# Reading a minibinder interface on a STAS domain

The starting design is a 63-residue minibinder, modelled with its second helix lying across the target and its first helix reaching in from the side. The target is a STAS domain-containing protein from Hymenobacteraceae, and the sequence may cover just one domain of it.

Target sequence: MEGRYDKSVQATYLADHTPLVILQGSLDEAYAGTLLNVLHEATPWKSPFILVDFGKIIQVSPTGLRLLLPLISHLQAQKKNLVLFNLRKDIHEVVSSSGFDSLVVIKPTFQDALQYVQLPPKFA

Starting design: MSRELRIAMRRAISYIRRLRSGKVDEDTAEILNFLLQSNIHTIARLTGMSNDEALRAMERLAQ

Computed backbone of the complex, before any changes:
């Protein structure tokens, strides 16, 4: 991880095998392509969720979000969802104003995201 | 009417209105169209309508 700055995408797995993807830089056209490649190589084990840390994202464009739609469609077909967290307020506003927040789960912090993915689904 | 159907209809109508407003950029419009189609598929499934019928019904309600 050391020695790299700007526009990196990193993937690791938590102890329960939930993928954690850490983003950095600006989510634009080139970044969406890189993110797709990283997620293609990440193998979600038993978790239907992928955690995505936005804490080092400094800018998001509607173009970058639109380019993620094929990924969203692919994940939905596999019954998987993204859980985003640590969004800066202005970044959250872009995600919300584009409607993209209806396609993903957003939590304020890593701890909130962990709680969400570890809770069993409610049953009727 | 089920809660799921009511929510899908409300969302579809909202997205149609935003798309008609002329105040969204092309990238946002594509995201909204993606969302609209998802809710139209839900409405069609829950009502027995075709996707085209569900879309036209929501377009009429969004006027």
């Amino acid at each position: 991880m050391e020695g790299r700055y700007d526009k990196s995408v990193q993937a690791t797995y938590l102890a329960d095998h939930t993928p954690l993807v850490i983003l950095q830089g600006s989510l634009d056209e080139a970044y969406a392509g890189t993110l797709l490649n990283v997620l293609h190589e990440a193998t979600p084990w038993k978790s239907p969720f992928i955690l995505v840390d936005f804490g080092k994202i400094i800018q998001v464009s509607p173009t970058g979000l639109r380019l993620l739609l094929p990924l969203i469609s692919h994940l939905q077909a596999q019954k998987k969802n993204l859980v985003l967290f640590n969004l800066r307020k202005d970044i959250h506003e872009v995600v919300s104003s584009s409607g993209f927040d209806s396609l993903v789960v957003i939590k304020p912090t890593f701890q909130d995201a962990l709680q969400y993915v570890q809770l069993p689904p409610k049953f009727a | 009417m089920s809660r799921e159907l009511r929510i899908a209809m409300r969302r579809a109508i909202s997205y149609i209105r935003r798309l008609r407003s002329g105040k969204v950029d092309e990238d946002t419009a594509e995201i909204l169209n993606f969302l609209l189609q998802s809710n139209i598929h839900t409405i069609a499934r829950l009502t027995g309508m075709s996707n085209d019928e569900a879309l036209r019904a929501m377009e009429r309600l969004a006027q």

Every structure and outcome here is a computer prediction, and none is a measurement.

The binder meets two mostly helical stretches of the target, Pro62 to Gln76 and Ser97 to Leu103. On the binder's helix 2, Ile31, Phe34 and Leu35 form a nonpolar strip, while Thr28 rests against target Ser98. Binder Asp27 and Glu30 flank target Arg66, and Arg18 of helix 1 hydrogen bonds to the backbone of target Ser97.

Each candidate carries one or two swaps in the binder and is compared with the baseline, the best-ranked design up to that point.

## The middle of helix 2

What does Phe34Leu do to the starting design?

Predicted binding is weaker, and the swap is dropped. The phenylalanine ring lies against target Leu69, Ile72 and Leu103, whereas the leucine version cannot be placed on the target with confidence. Leucine is also hydrophobic, but it is smaller and lacks a flat face, so it may cover this broad patch less well.

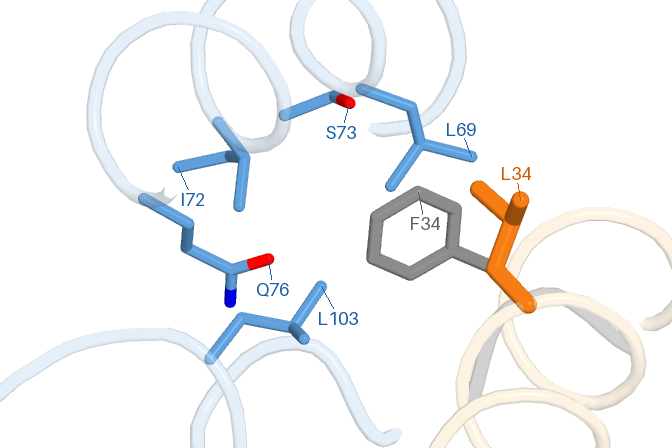
Phe34Leu is overlaid on the earlier pose near target Leu69, Ile72 and Leu103, with the old side chain gray, the new one orange and target residues blue. The close-ups each come from a single predicted structure, whose polar contacts are dashed; the description keeps to bonds found in a majority of the models.

How does Ile31Val fare, one turn back along the helix?

This candidate also has weaker predicted binding, so the baseline stands. Ile31 nestles among target Leu65, Arg66 and Ser98, bridging the two stretches. With valine, the model finds no reliable arrangement of the complex. Valine keeps the branched shape but is one carbon shorter, which suggests that this site is sensitive to exactly how it is filled.

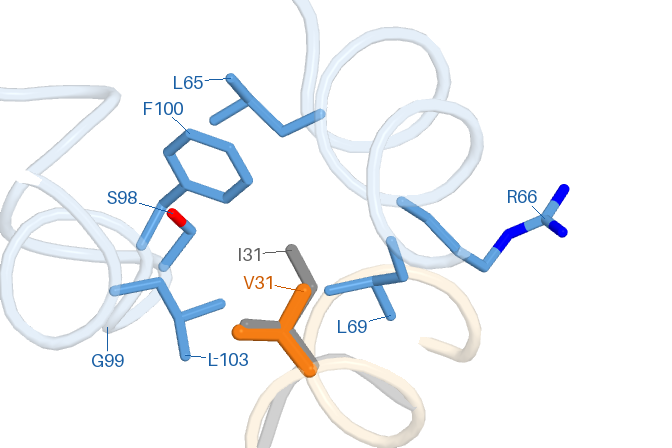
Ile31Val is overlaid on the earlier pose among target Leu65, Arg66, Ser98 and Phe100.

What happens with His41Arg?

Predicted binding is stronger, and Arg41 joins the baseline. Position 41 lies farther along helix 2, where neither the histidine nor the arginine touches the target consistently in this comparison. Arginine is longer, more reliably charged and more at home in a helix, but the contacts do not explain the gain.

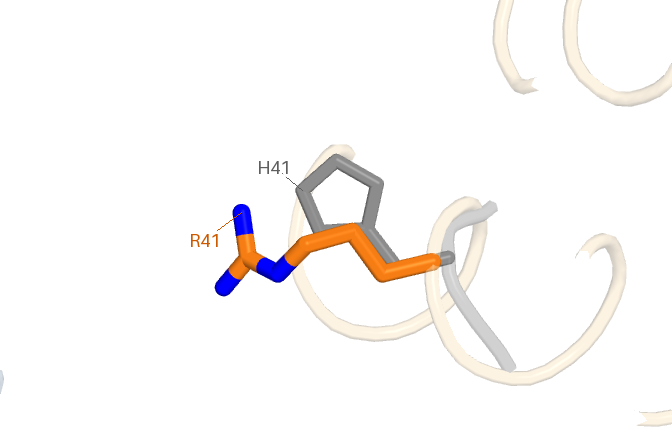
His41Arg is shown with no target residue near enough to be drawn.

Where does Leu35Ala take the design?

It makes predicted binding much stronger and is carried forward. Leu35 sits against target Gly99 and Leu103, and the alanine keeps only the Leu103 contact. New contacts appear elsewhere, however: binder Arg11 meets target Ser102, Tyr15 settles against Gly99, and Ile31 reaches Pro62.

Glycine has no side chain, so a partner can come very close to the backbone at the target's Gly99 loop. The leucine probably acts as a spacer there, and trimming it may let helix 1 move in.

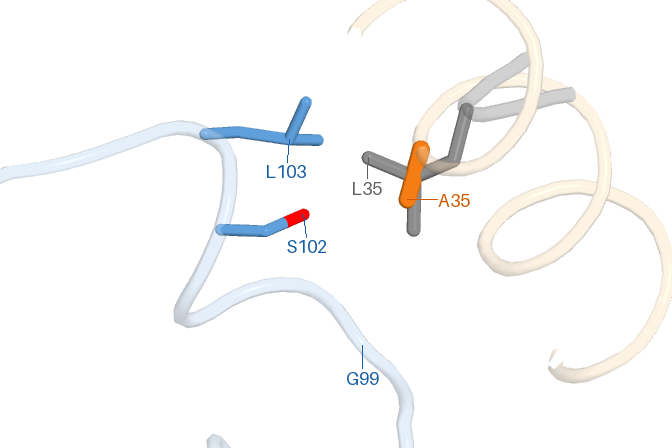
Leu35Ala is shown beside target Gly99, Ser102 and Leu103.

## Side chains from both helices

How do Arg18Leu and Phe34Lys perform together?

Predicted binding is far weaker, and neither swap is kept. In the baseline, Arg18 hydrogen bonds to the backbone of target Ser97, and Phe34 covers target Leu69, Ile72, Ser73 and Leu103. The candidate has no dependable docked position. A leucine side chain cannot donate that hydrogen bond, and lysine brings a charge to a largely oily patch. Either could be costly, and their effects cannot be separated here.

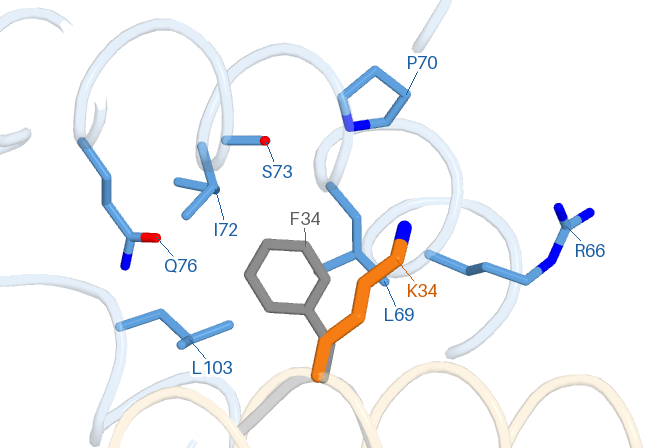
Phe34Lys is overlaid on the earlier pose near target Leu69, Ile72, Ser73 and Leu103.

What is the effect of Glu30Asp?

Predicted binding is essentially unchanged, so the baseline keeps its glutamate. Both acids lie against target Arg66. Aspartate is shorter but preserves the charge and the contact, suggesting that exact reach matters little at this edge of the interface.

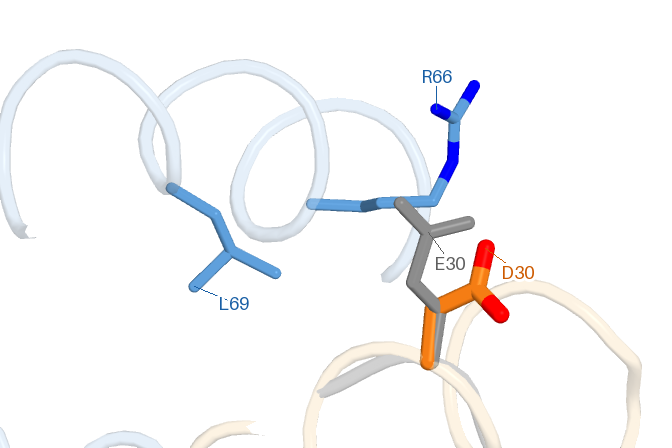
Glu30Asp is shown next to target Arg66 and Leu69.

How does Tyr15Glu, on helix 1, compare?

The result is weaker predicted binding, and the tyrosine stays. Tyr15 rests against target Gly99 and Ser102 and hydrogen bonds to the serine. Glutamate still makes a hydrogen bond to Ser102 but loses the packing, and a contact gained between binder Thr28 and target Ser98 does not make up the difference. The ring's surface seems to contribute alongside its hydroxyl. An acid may also be unwelcome so near target Asp101.

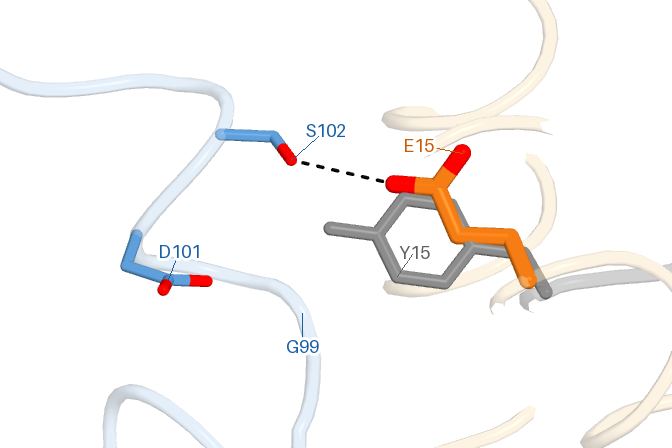
Tyr15Glu is shown facing target Gly99, Asp101 and Ser102.

What comes of pairing Arg11Lys with Thr28Ile?

The pair strengthens predicted binding, and both swaps enter the baseline. On helix 1, Arg11 leans on target Ser102, while the lysine replacing it forms a salt bridge with target Asp101. On helix 2, Thr28 only grazes target Pro62 and Ser98, while isoleucine sits firmly against both, its extra hydrocarbon well suited to the proline ring.

Nearby, binder Ala35 shifts from target Leu103 to Gly99, and Ile31 loses touch with Pro62. Both the salt bridge and the fuller packing are plausible causes of the gain, but neither swap is tested alone.

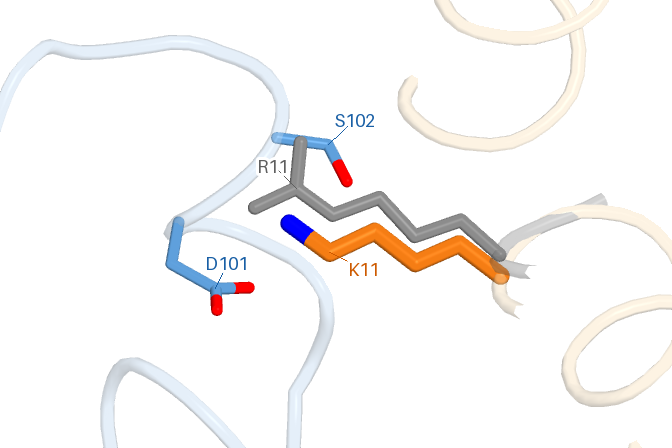
Arg11Lys is shown near target Asp101 and Ser102.

## Along the face of helix 2

What follows from combining Ile28Tyr and Leu32Ala?

Predicted binding becomes much weaker, and the candidate is set aside. Tyrosine reaches the same target residues as Ile28, namely Pro62 and Ser98. Leu32 lightly brushes target Ser98 and Gly99, and alanine keeps only the faint touch on Ser98. So small a change in contacts does not account for so large a drop. The ring may fit awkwardly, or the leucine may help support the binder's own fold.

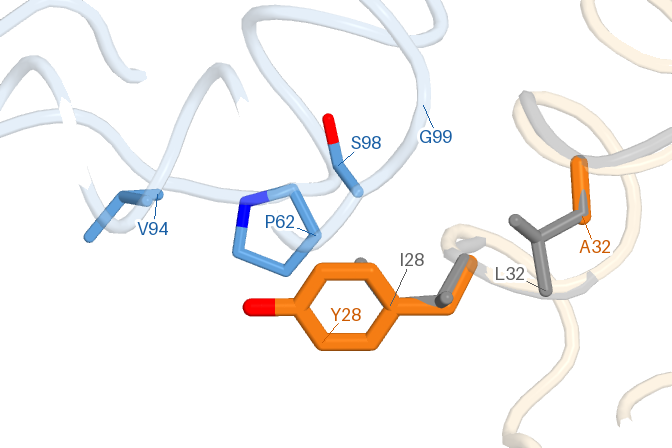
Ile28Tyr and Leu32Ala are shown opposite target Pro62, Val94, Ser98 and Gly99.

How does the design respond to Ala35Gly?

Predicted binding stays about level, and alanine is retained. Its methyl group rests on target Gly99, whereas glycine only skims Gly99, Ser102 and Leu103. Taken with the earlier move from leucine to alanine, this suggests that position 35 mainly needs to leave room. Glycine offers no further advantage and generally makes helices less stable.

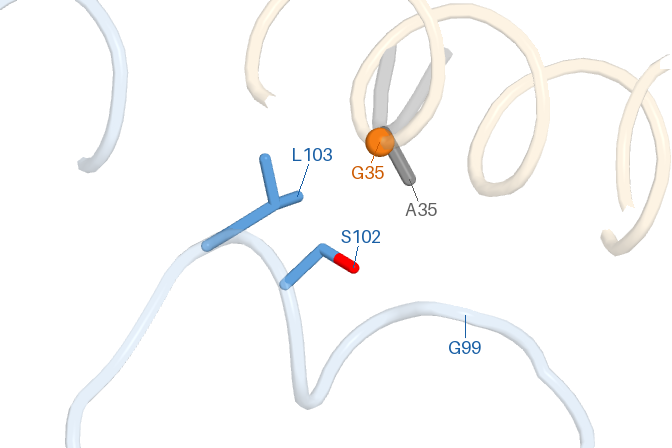
Ala35Gly is shown across from target Gly99, Ser102 and Leu103.

What about Asp27Glu together with Arg45Leu?

Weaker binding is predicted, so the baseline is unchanged. Asp27, near the start of helix 2, lies against target Pro62, Thr63 and Arg66, with a hydrogen bond to Thr63 and a salt bridge to Arg66. Glutamate preserves the hydrogen bond and the salt bridge but no longer meets Pro62. Position 45 has no lasting contact with the target as either arginine or leucine. The longer acid may fit less snugly, though an indirect effect of the leucine cannot be excluded.

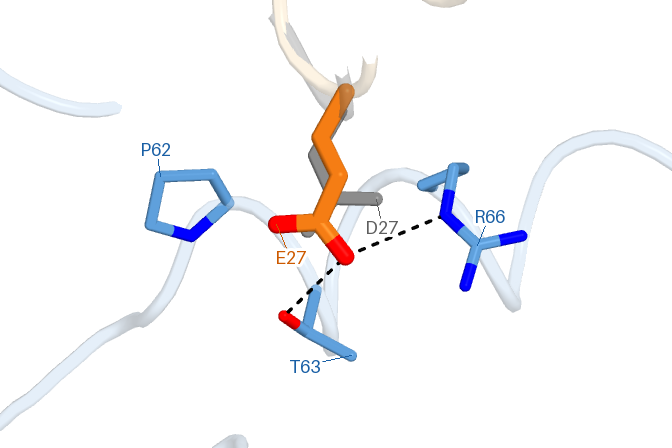
Asp27Glu is shown beside target Pro62, Thr63 and Arg66.

## The interface core and its borders

How does Tyr15Leu turn out?

Predicted binding is much weaker, and the swap is discarded. Tyrosine covers target Gly99 and hydrogen bonds to Ser102, but leucine, with neither ring nor hydroxyl, only grazes the serine. The binder also loses the Lys11 salt bridge to target Asp101, the Ala35 contact with Gly99, and a hydrogen bond from its Asn39 to Ser102.

In exchange, binder Arg18 rests against target Ser97, Ala35 meets Leu103, and binder Ser38 hydrogen bonds to Gln76. This reshuffling suggests that Tyr15 helps set how the binder sits over the loop.

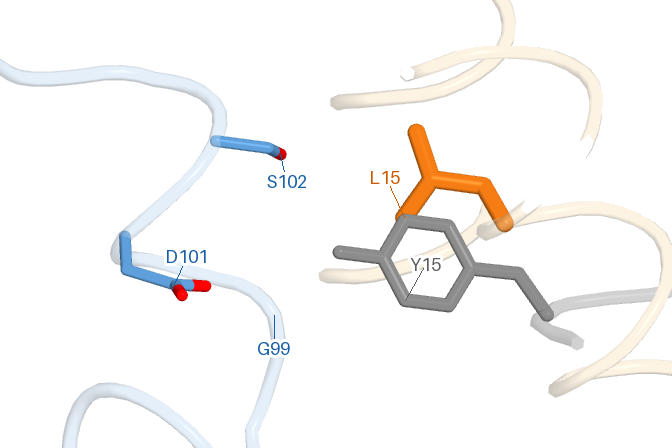
Tyr15Leu is shown by target Gly99, Asp101 and Ser102.

What does Ile31Tyr do?

The baseline stands, because this candidate's predicted binding is far weaker. Ile31 is by now surrounded by target Leu65, Arg66, Ser98 and Phe100, and the tyrosine version cannot be confidently docked. A long ring with a polar tip is probably too much for this recess. Since the smaller valine also loses ground, the site appears to want a close match in size and shape.

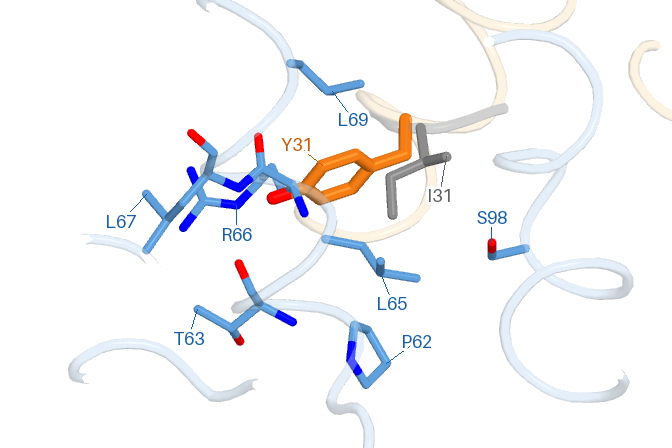
Ile31Tyr is overlaid on the earlier pose among target Leu65, Arg66, Leu69 and Ser98.

How does Tyr15Trp measure up?

It weakens predicted binding sharply and is not kept. Tryptophan lies against target Ser102 but lacks tyrosine's hydrogen bond to it and its contact with Gly99. As with leucine, binder Lys11, Ala35 and Asn39 lose their links to target Asp101, Gly99 and Ser102 respectively, and Ala35 turns to Leu103.

An aromatic ring alone is apparently insufficient. Glutamate, which keeps a hydrogen bond to Ser102, costs less than leucine or tryptophan, though against an earlier baseline. Only tyrosine supplies both that bond and the Gly99 contact.

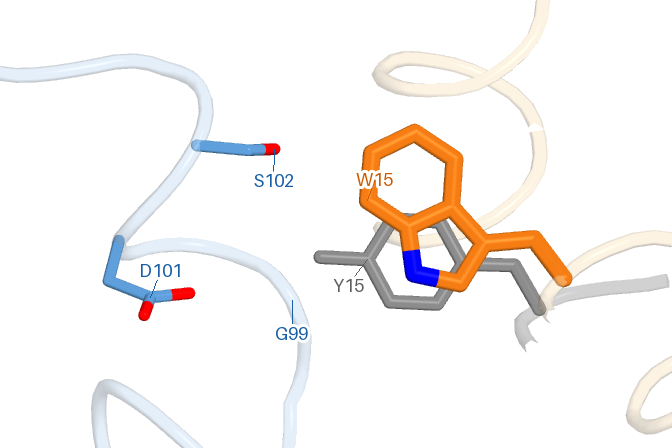
Tyr15Trp is shown near target Gly99, Asp101 and Ser102.

What is the outcome of Asp27Arg?

Predicted binding is far weaker, so aspartate remains. The arginine still touches target Pro62, Thr63 and Arg66 and still hydrogen bonds to Thr63, but the salt bridge is gone. A positive side chain now faces the positive Arg66, and replacing attraction with repulsion is the likely cause. That fits the milder loss for the glutamate-bearing candidate, which keeps the negative charge.

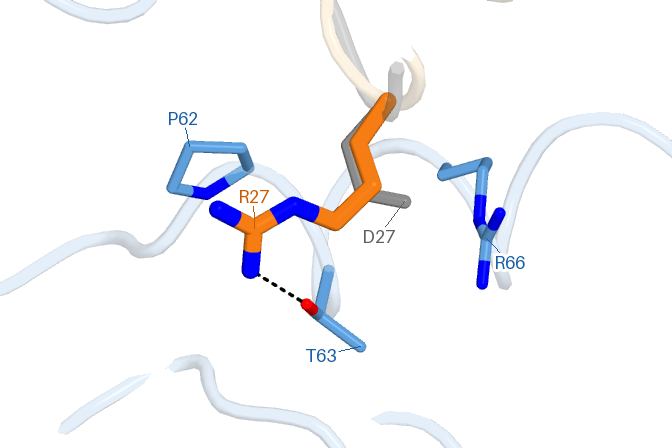
Asp27Arg is shown alongside target Pro62, Thr63 and Arg66.

What results from Phe34Trp combined with Arg41Ala?

Predicted binding is about the same, and neither swap is adopted. Tryptophan covers target Leu69, Ser73 and Leu103, just as phenylalanine does. In this baseline Arg41 hydrogen bonds to target Gln76, a link that alanine cannot make. The patch seems to accept a larger ring and the hydrogen bond may be dispensable, although a gain from one swap could be masking a loss from the other.

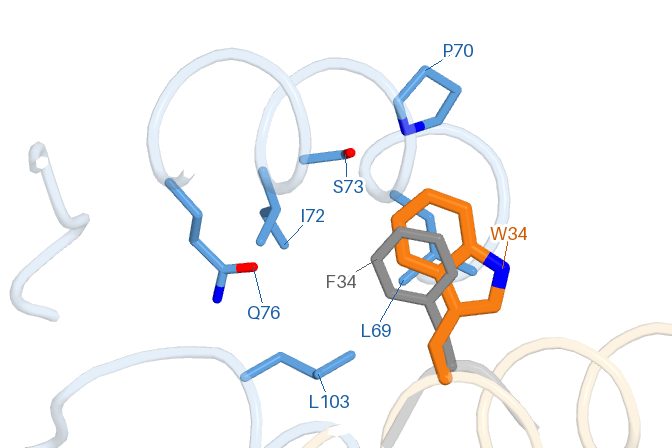
Phe34Trp is shown against target Leu69, Ile72, Ser73 and Leu103.

## The interface as a whole

The best design overall carries Arg11Lys, Thr28Ile, Leu35Ala and His41Arg. Its predicted binding is much stronger than that of the starting design, and its interface is modelled with confidence.

Final design: MSRELRIAMRKAISYIRRLRSGKVDEDIAEILNFALQSNIRTIARLTGMSNDEALRAMERLAQ

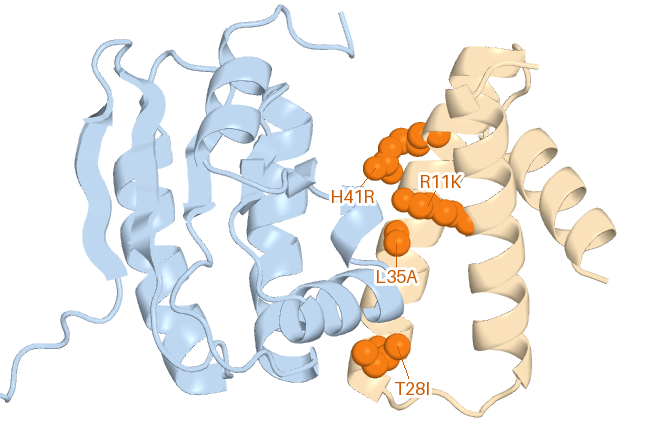
The whole final complex is shown with the target pale blue, the binder pale orange and the side chains that differ from the start as orange spheres.

At the core, the predictions favor isoleucine at binder position 31, against target Leu65, Arg66, Ser98 and Phe100. They also favor a broad aromatic ring at 34, over target Leu69, Ser73 and Leu103, with phenylalanine the best supported and tryptophan a possible alternative.

At the target's Gly99 loop, they favor a very small residue at binder position 35 and a tyrosine at 15 that both covers Gly99 and hydrogen bonds to Ser102. Beside target Arg66, they favor aspartate at 27 and accept either acid at 30. Lys11 facing target Asp101 and Ile28 against Pro62 are supported as a pair. Binder Arg18, Asn39 and Arg41 add hydrogen bonds to target Ser97, Ser102 and Gln76, though the value of each bond is unproven.

The predictions argue against leucine's bulk at 35, a positive charge at 27, a smaller or much larger residue at 31, giving up the ring at 34, and every replacement tried for Tyr15.